The starting design was a nanobody that sat against a STAS/SEC14 domain-containing protein from Cytophagales, pairing its CDR3 with a target strand while its framework covered a neighboring helix.

Target sequence: MIIIRWQPSTAGLDEETLKSEIKKSLDFILVHKPQRILIDSSNFNFVIAPELQEWFDNEVFIIYPKANVKRKAFLVTSDIFAQVSLQQHINDAKHQTFESAFFDSEEQAMSWLKQEV

Starting nanobody: QVQLVESGGGLVQAGGSLRLSCAASGLTFSKYMLGWFRQAPGKEREFVAAIFNTGSTNYADSVKGRFTISRDNSKNTQYLQMNSLKPEDTAVYYCAARPLVFRGGSYRALYWGQGTQVTVSS

Predicted starting complex, target first:
């Protein structure tokens, strides 16, 4: 299991910087091949538009099954609605064979991640 | 099919109160993070309030202390109590729901209501 924490300095990021940081995390995931990931997004302050969500699907989340990722927990605040696109985004993610979940408690996130799969 | 239906909007004088409701069919709110957004004419839709399944809440700074979000999972309904209303609160208010657990990595199955108008006269 690995833990990735966004630092408070992510407020005011542009999209290219965000993509660069995400790509660095992919290199780490490909090397370590974790089954379980905790993403601490509690300090994340970037609005994710539908086109950026499609970029995640096509460039990022297609890698996770190849690296053997099974579960990904997001540690978030209740303002996550403000941090993502307001447009409805409905894509078929059947090829993404891992589960994700939102938590506002690290204890609950860790408990969910540690469940047998 | 999933449907979110807002009610309780209307015309109110400044300083007044309104309570918005959002009832759902086709999904179980206890498995969702819930929220409210609003859109004033000529402006982008903006975040108002959210409530997690744990009961944790978050509010936009412009509404803190005046608005209260709540949920009643037994009725599959969420509420927005709006007190001390200002003309700046005039907008269409949208109910939203987001699943807590989902397949894949993207924020999917975000559901919106059709909106309810709130008009605050000075």
């Amino acid at each position: 299991m690995i833990i990735i924490r966004w630092q408070p300095s992510t407020a005011g990021l542009d999209e290219e910087t965000l993509k660069s940081e995400i790509k660095k995390s992919l290199d780490f995931i490909l090397v370590h091949k974790p089954q379980r990931i905790l993403i601490d997004s509690s300090n994340f302050n970037f609005v994710i538009a539908p086109e950026l969500q499609e970029w995640f699907d096509n460039e990022v989340f297609i890698i996770y099954p190849k690296a053997n990722v099974k579960r990904k927990a997001f540690l978030v605040t209740s303002d996550i609605f403000a941090q993502v696109s307001l447009q409805q985004h409905i894509n078929d993610a059947k090829h993404q064979t891992f589960e994700s979940a939102f938590f506002d408690s690290e204890e609950q996130a860790m408990s969910w991640l540690k469940q047998e799969v | 099919q999933v449907q979110l239906v807002e009610s309780g909007g209307g015309l109110v004088q400044a300083g007044g109160s309104l309570r918005l409701s959002c009832a759902a069919s086709g999904l179980t709110f206890s498995k969702y993070m819930l929220g409210w957004f609003r859109q004033a004419p000529g402006k982008e839709r903006e975040f108002v309030a959210a409530i997690f399944n744990t009961g944790s809440t978050n509010y936009a700074d412009s509404v803190k202390g005046r608005f209260t979000i709540s949920r009643d999972n037994s009725k599959n309904t969420q509420y927005l109590q709006m007190n001390s209303l200002k003309p700046e609160d005039t907008a269409v208010y949208y109910c939203a729901a987001r699943p807590l657990v989902f397949r894949g990595g993207s924020y999917r199955a975000l559901y919106w209501g059709q909106g309810t108008q709130v008009t605050v006269s000075s």

Numbering runs sequentially along each chain, with no antibody scheme. Binder Leu100, Phe102 and Gly104 formed backbone hydrogen bonds with target Phe102, Ser100 and Phe98, respectively. Binder Met33, Phe37, Phe47, Ala96 and Arg98 surrounded Phe81 on the target helix. Binder Thr54 and Ser56 hydrogen-bonded to target Asp104, and binder Arg108 formed a salt bridge with target Asp57. All structures and binding changes described here are computational predictions, not experimental observations.

Each mutant was built on the best design so far, called the parent. Thr54Phe + Arg108Lys was predicted to bind more weakly than the starting design. Phe54 lay against target Phe103 and Gln108 but lacked the hydroxyl that had bonded to target Asp104. Lys108 rested on target His89 instead of pairing with Asp57. Either lost polar interaction could have been responsible, and neither change was kept.

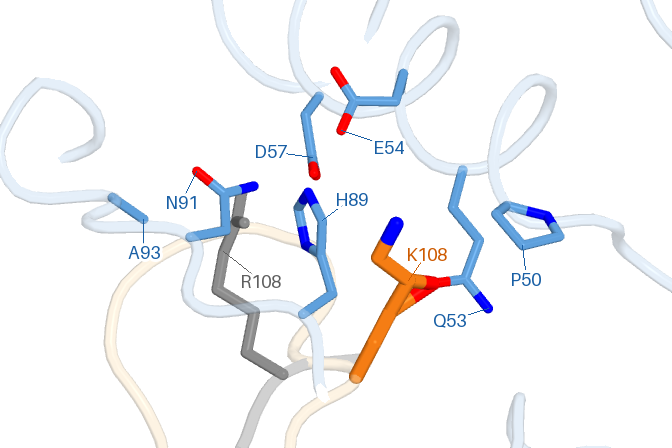
Arg108Lys, with the old side chain in gray, the new one in orange and target residues, including Asp57 and His89, in blue. Dashes in these pictures mark polar contacts in a single prediction; only those that persist from model to model count as bonds in the text.

With Met33Trp + Ser106Met + Tyr107Pro, the modelled interaction got stronger. Trp33 retained the methionine's contacts with target Ile80, Phe81 and Phe102 and also reached Val76. Met106 exchanged the serine's hydrogen bond to target Asp57 for contact with target Ile48, Phe56 and Phe61. Pro107 stayed on target Val84 and added Phe102. Better coverage of hydrophobic surface probably helped, though no single change could be credited. This mutant became the parent.

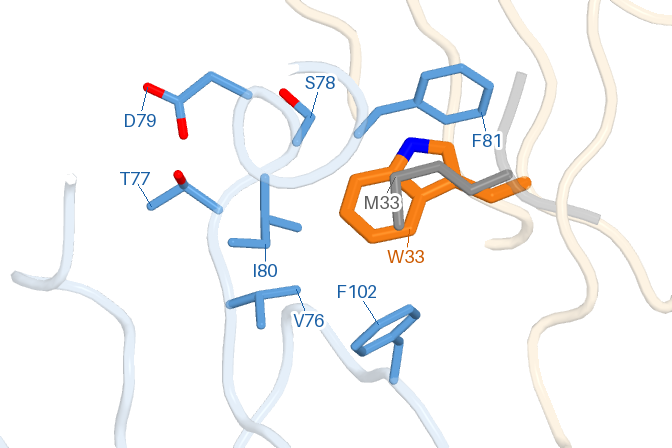
Met33Trp beside target Val76, Ile80, Phe81 and Phe102.

Arg103Gly was predicted to weaken binding greatly. The arginine had only grazed the target loop around Lys94 and Gln96, so its own contacts explained little. Nearby, however, binder Gly105 lost its hydrogen bond to target Gln96, and binder Arg108 lost its salt bridge. Another glycine directly before Gly104 and Gly105 may have left CDR3 too flexible.

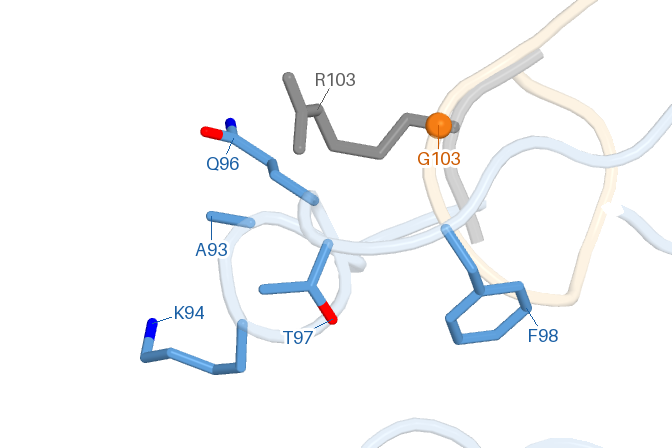
Arg103Gly next to target Ala93, Lys94, Gln96 and Phe98.

Arg98Gln left predicted binding about the same. Glutamine leaned on target Phe81 as arginine had, suggesting that this contact did not need a positive charge. Elsewhere, gains such as binder Leu110 meeting target Ser85 came with losses such as binder Trp33 leaving target Ile80. The parent was retained.

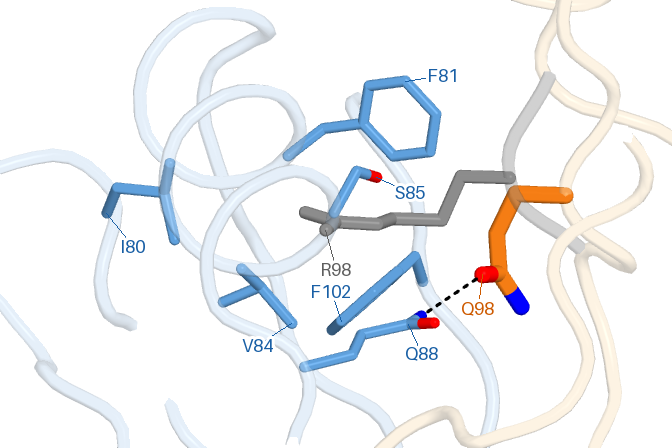
Arg98Gln among target Phe81, Val84, Ser85 and Gln88.

The calculation strongly disfavored Ala97Tyr + Arg98Asn + Pro99Tyr. It produced no reliable bound arrangement, so there were no new contacts to interpret. In the parent, Arg98 touched target Phe81, while Ala97 and Pro99 had no consistent target partner. Adding bulky rings and removing a proline may have reshaped the base of CDR3.

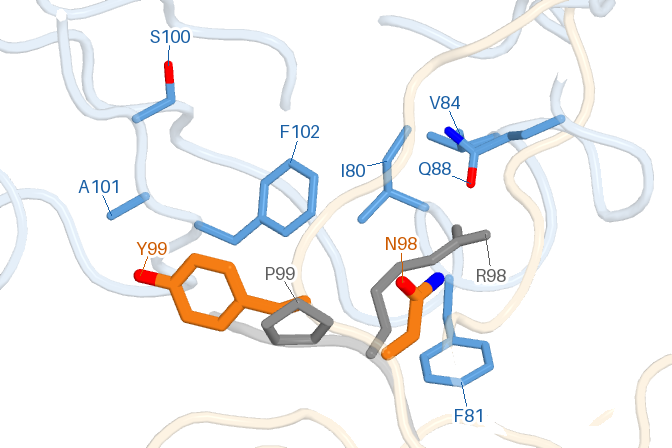
Arg98Asn and Pro99Tyr, overlaid on the parent's pose, near target Phe81, Val84 and Phe102.

Gly35Leu + Gly104Ala was predicted to bind much more weakly, and its placement was uncertain. Binder Gly35 had just brushed target Phe81, whereas Gly104 had bonded through its backbone to target Phe98 and Ser100. Glycine fits tight spaces and adopts backbone angles that other residues resist, so either replacement could have disturbed the fit.

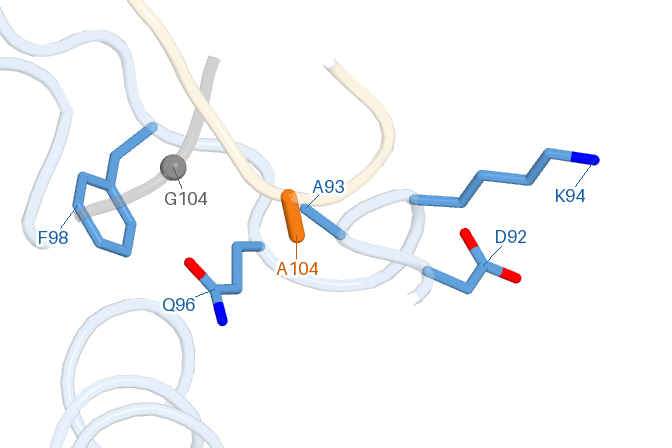
Gly104Ala, superimposed on the parent's pose, beside target Lys94, Gln96 and Phe98.

After Gly105Thr, the modelled interaction became far weaker. The glycine backbone had hydrogen-bonded to target Gln96, and the mutant could not be positioned with confidence. Here the effect belonged to one change: a branched side chain probably crowded the site or opposed the loop's bound shape.

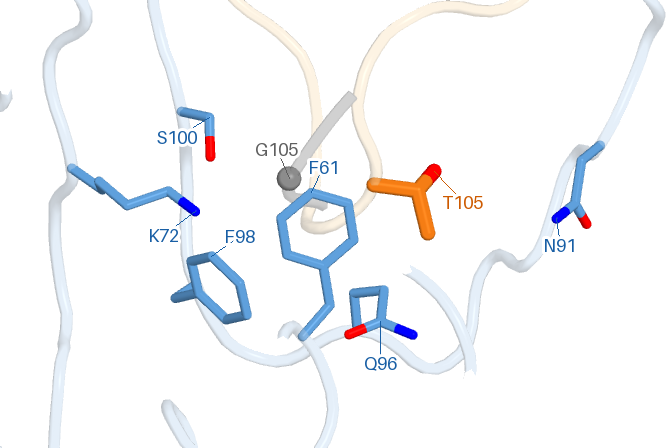
Gly105Thr with target Lys72, Gln96, Phe98 and Ser100.

Gly35Asn + Arg98Tyr made little difference to predicted binding. Asn35 gained a hydrogen bond to target Ser85. Tyr98 gave up the arginine's contact with target Phe81 to lie against that same serine and bond to its backbone. Meanwhile, binder Asn58 and Met106 lost contact with target Asp79 and Ile48, respectively. New hydrogen bonds often only replace bonds to water, which might explain the lack of benefit. The pair was not carried forward.

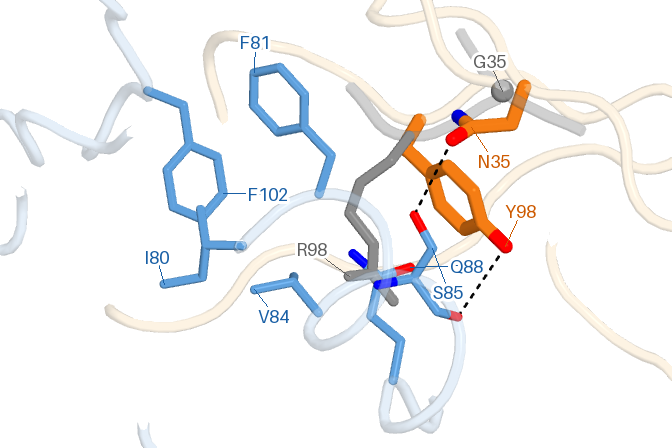
Gly35Asn and Arg98Tyr near target Phe81, Val84 and Ser85.

Phe52Tyr + Gly104Leu + Arg108Asn was predicted to weaken binding sharply and gave no dependable complex. The changes altered the ring lying on target Phe102, Phe103 and Asp104, replaced the strand-pairing glycine, and removed the charge facing target Asp57. Their effects could not be separated.

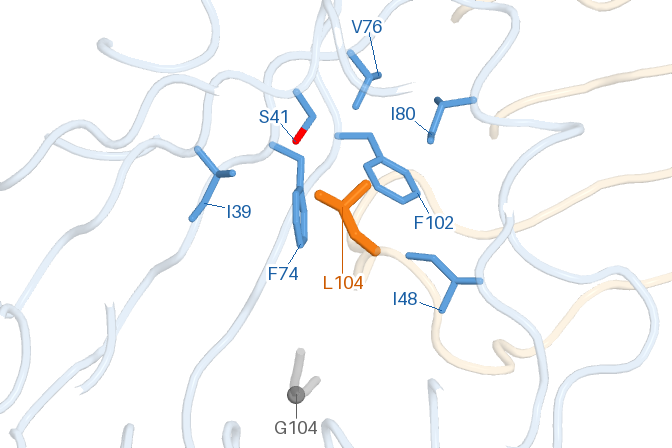
Gly104Leu, laid onto the parent's pose, with target Ile48, Phe74, Val76 and Phe102.

Ala97Arg + Gly104Thr was heavily disfavored by the calculation, which again found no convincing binding position. Binder Ala97 had made no steady target contact, so disturbed backbone pairing at Gly104 was a plausible cause. Still, Gly104 had not been changed alone, and the other mutant involving Ala97 had also fared badly.

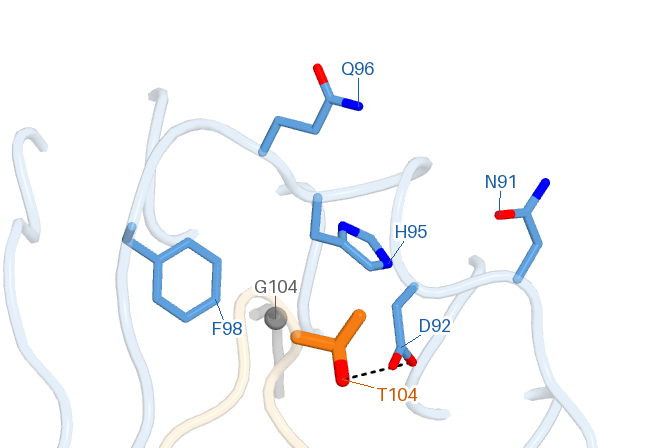
Gly104Thr beside target His95, Gln96 and Phe98.

For Ser56Pro + Leu110Phe, the modelled interaction was essentially unchanged. Pro56 rested against target Asp104 in place of the serine's hydrogen bond, and Phe110 only skimmed target Leu86, which the leucine had contacted more fully. Neither original side chain seemed essential, but the parent stayed as it was.

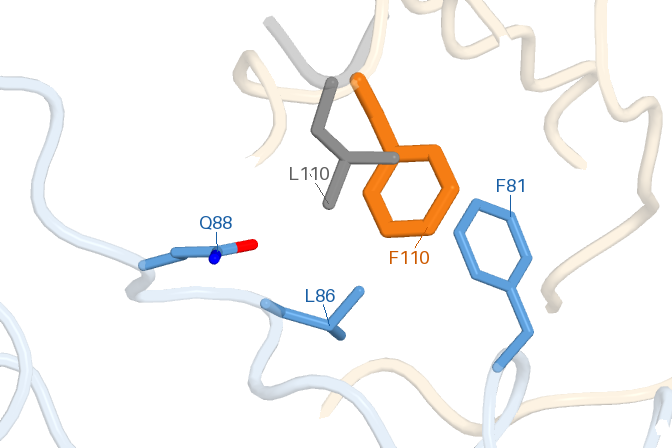
Leu110Phe near target Phe81, Leu86 and Gln88.

Asn58Ser was predicted to strengthen binding. Both side chains sat against target Ser78 and Asp79, but a backbone hydrogen bond to Ser78 gave way to a bond from the serine to Asp79. The shorter side chain apparently placed its hydroxyl well for that carboxylate. Binder Leu110 also picked up target Ser85. Ser58 joined Trp33, Met106 and Pro107 in the parent.

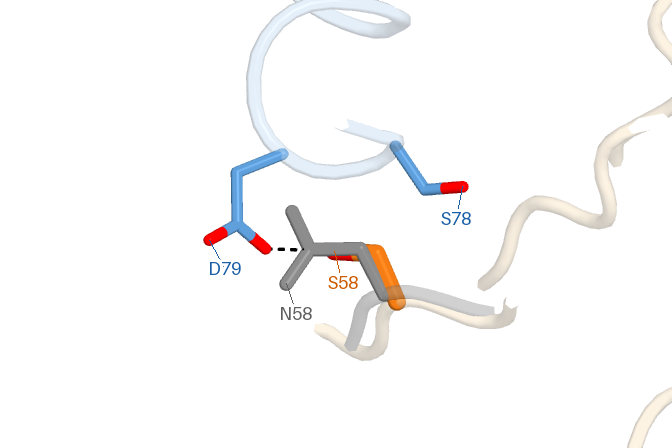
Asn58Ser against target Ser78 and Asp79.

The Arg103Lys mutant was predicted to bind more weakly. In this parent, the arginine lay on target Lys94 and hydrogen-bonded to the backbone of Lys94 and Gln96. Lysine kept the charge but lost those bonds, settling against target Gln96 and Glu99. Binder Trp33 also lost contact with target Val76, Ser78 and Phe102 while gaining Ala82, so the cost may have been spread across the interface.

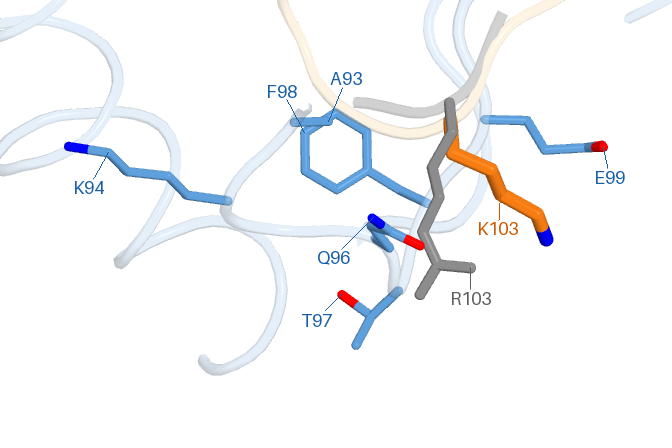
Arg103Lys alongside target Lys94, Gln96 and Glu99.

Ser56Thr + Arg98Gln + Gly105Arg made the modelled interaction much weaker, with no trustworthy bound structure. In the parent, Ser56 bonded to target Ser78 and Asp104, and Arg98 now bonded to the backbone of target Val84. Because binder positions 56 and 98 had tolerated changes earlier, losing Gly105 was the likeliest cause.

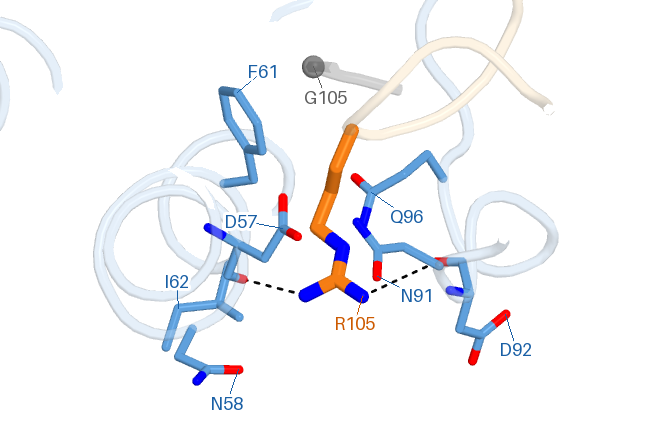
Gly105Arg among target Asp57, Phe61, Asn91 and Gln96.

Ser56Tyr + Gly105Leu was predicted to bind far more weakly, and its position on the target was unresolved. Tyrosine may have been too large beside target Asp104. However, polar, charged and hydrophobic replacements of binder Gly105 had now all accompanied large losses, suggesting a need for glycine's small size or backbone freedom.

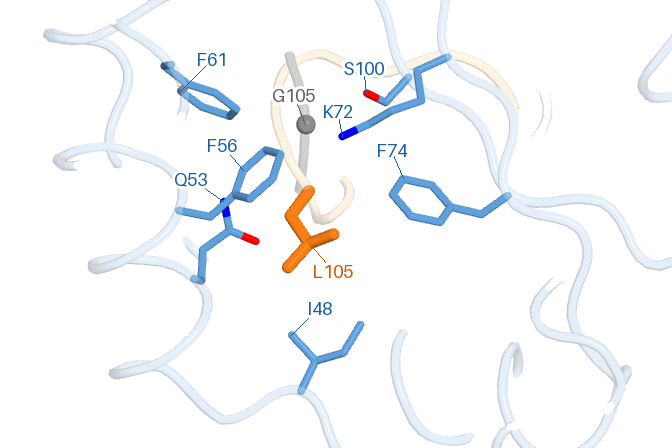
Gly105Leu with target Phe56, Phe61, Lys72 and Phe74.

Arg98Gln + Arg103Lys was favored by the calculation, and both changes were kept. Gln98 preserved the arginine's packing against target Val84 and Phe102 but hydrogen-bonded to target Gln88 instead of the Val84 backbone. Lys103 made only glancing contact with the target loop. Binder Phe37, Ala96 and Pro107 gained contacts with target Ala82, Phe81 and Gln88, respectively, although binder Ser58 lost its bond to target Asp79. Alone, Arg98Gln had been neutral on an earlier parent and Arg103Lys had been disfavored on this one. The benefit therefore seemed to depend on context, perhaps through a closer fit around the target helix.

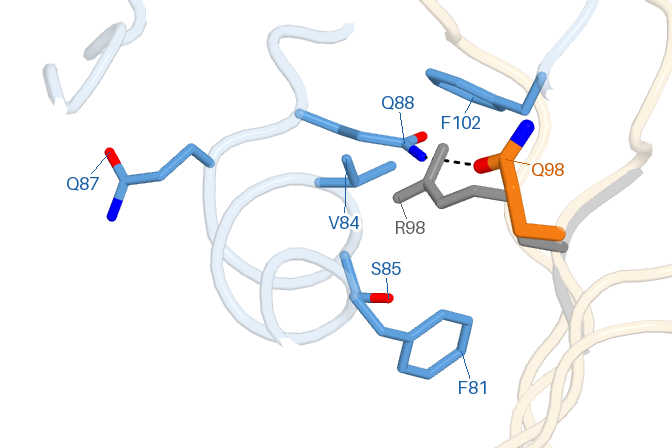
Arg98Gln beside target Val84, Gln88 and Phe102.

The best design overall was Met33Trp + Asn58Ser + Arg98Gln + Arg103Lys + Ser106Met + Tyr107Pro. It had a confidently modelled interface and was predicted to bind much more tightly than the starting nanobody.

Final sequence: QVQLVESGGGLVQAGGSLRLSCAASGLTFSKYWLGWFRQAPGKEREFVAAIFNTGSTSYADSVKGRFTISRDNSKNTQYLQMNSLKPEDTAVYYCAAQPLVFKGGMPRALYWGQGTQVTVSS

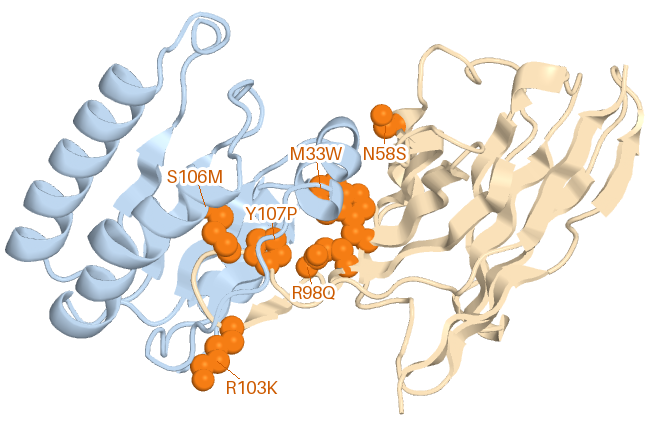
The whole final complex, with the target in pale blue, the binder in pale orange and side chains that differ from the start as orange spheres.

For this target, the predictions favored broad hydrophobic coverage around a backbone-paired CDR3. Aromatic side chains at binder positions 33, 37 and 47 enclosed target Phe81, while binder Leu100, Phe102 and Gly104 paired with the stretch from target Phe98 to Phe102. Nonpolar Met106 and Pro107, favored together with Trp33, covered the target's Ile48, Phe56 and Phe61 patch and its Val84.

Around that core, the preferred binder offered small hydroxyl side chains at 54 and 58 near target Asp104 and Asp79, and arginine at 108 opposite target Asp57. Binder position 103 did best with a long basic residue, with lysine favored only alongside Gln98. The predictions argued against replacing binder Gly105 and, less conclusively, Gly104. They also discouraged glycine at 103, bulky remodelling of positions 97 to 99, and giving up the polar contacts of Thr54 and Arg108 together.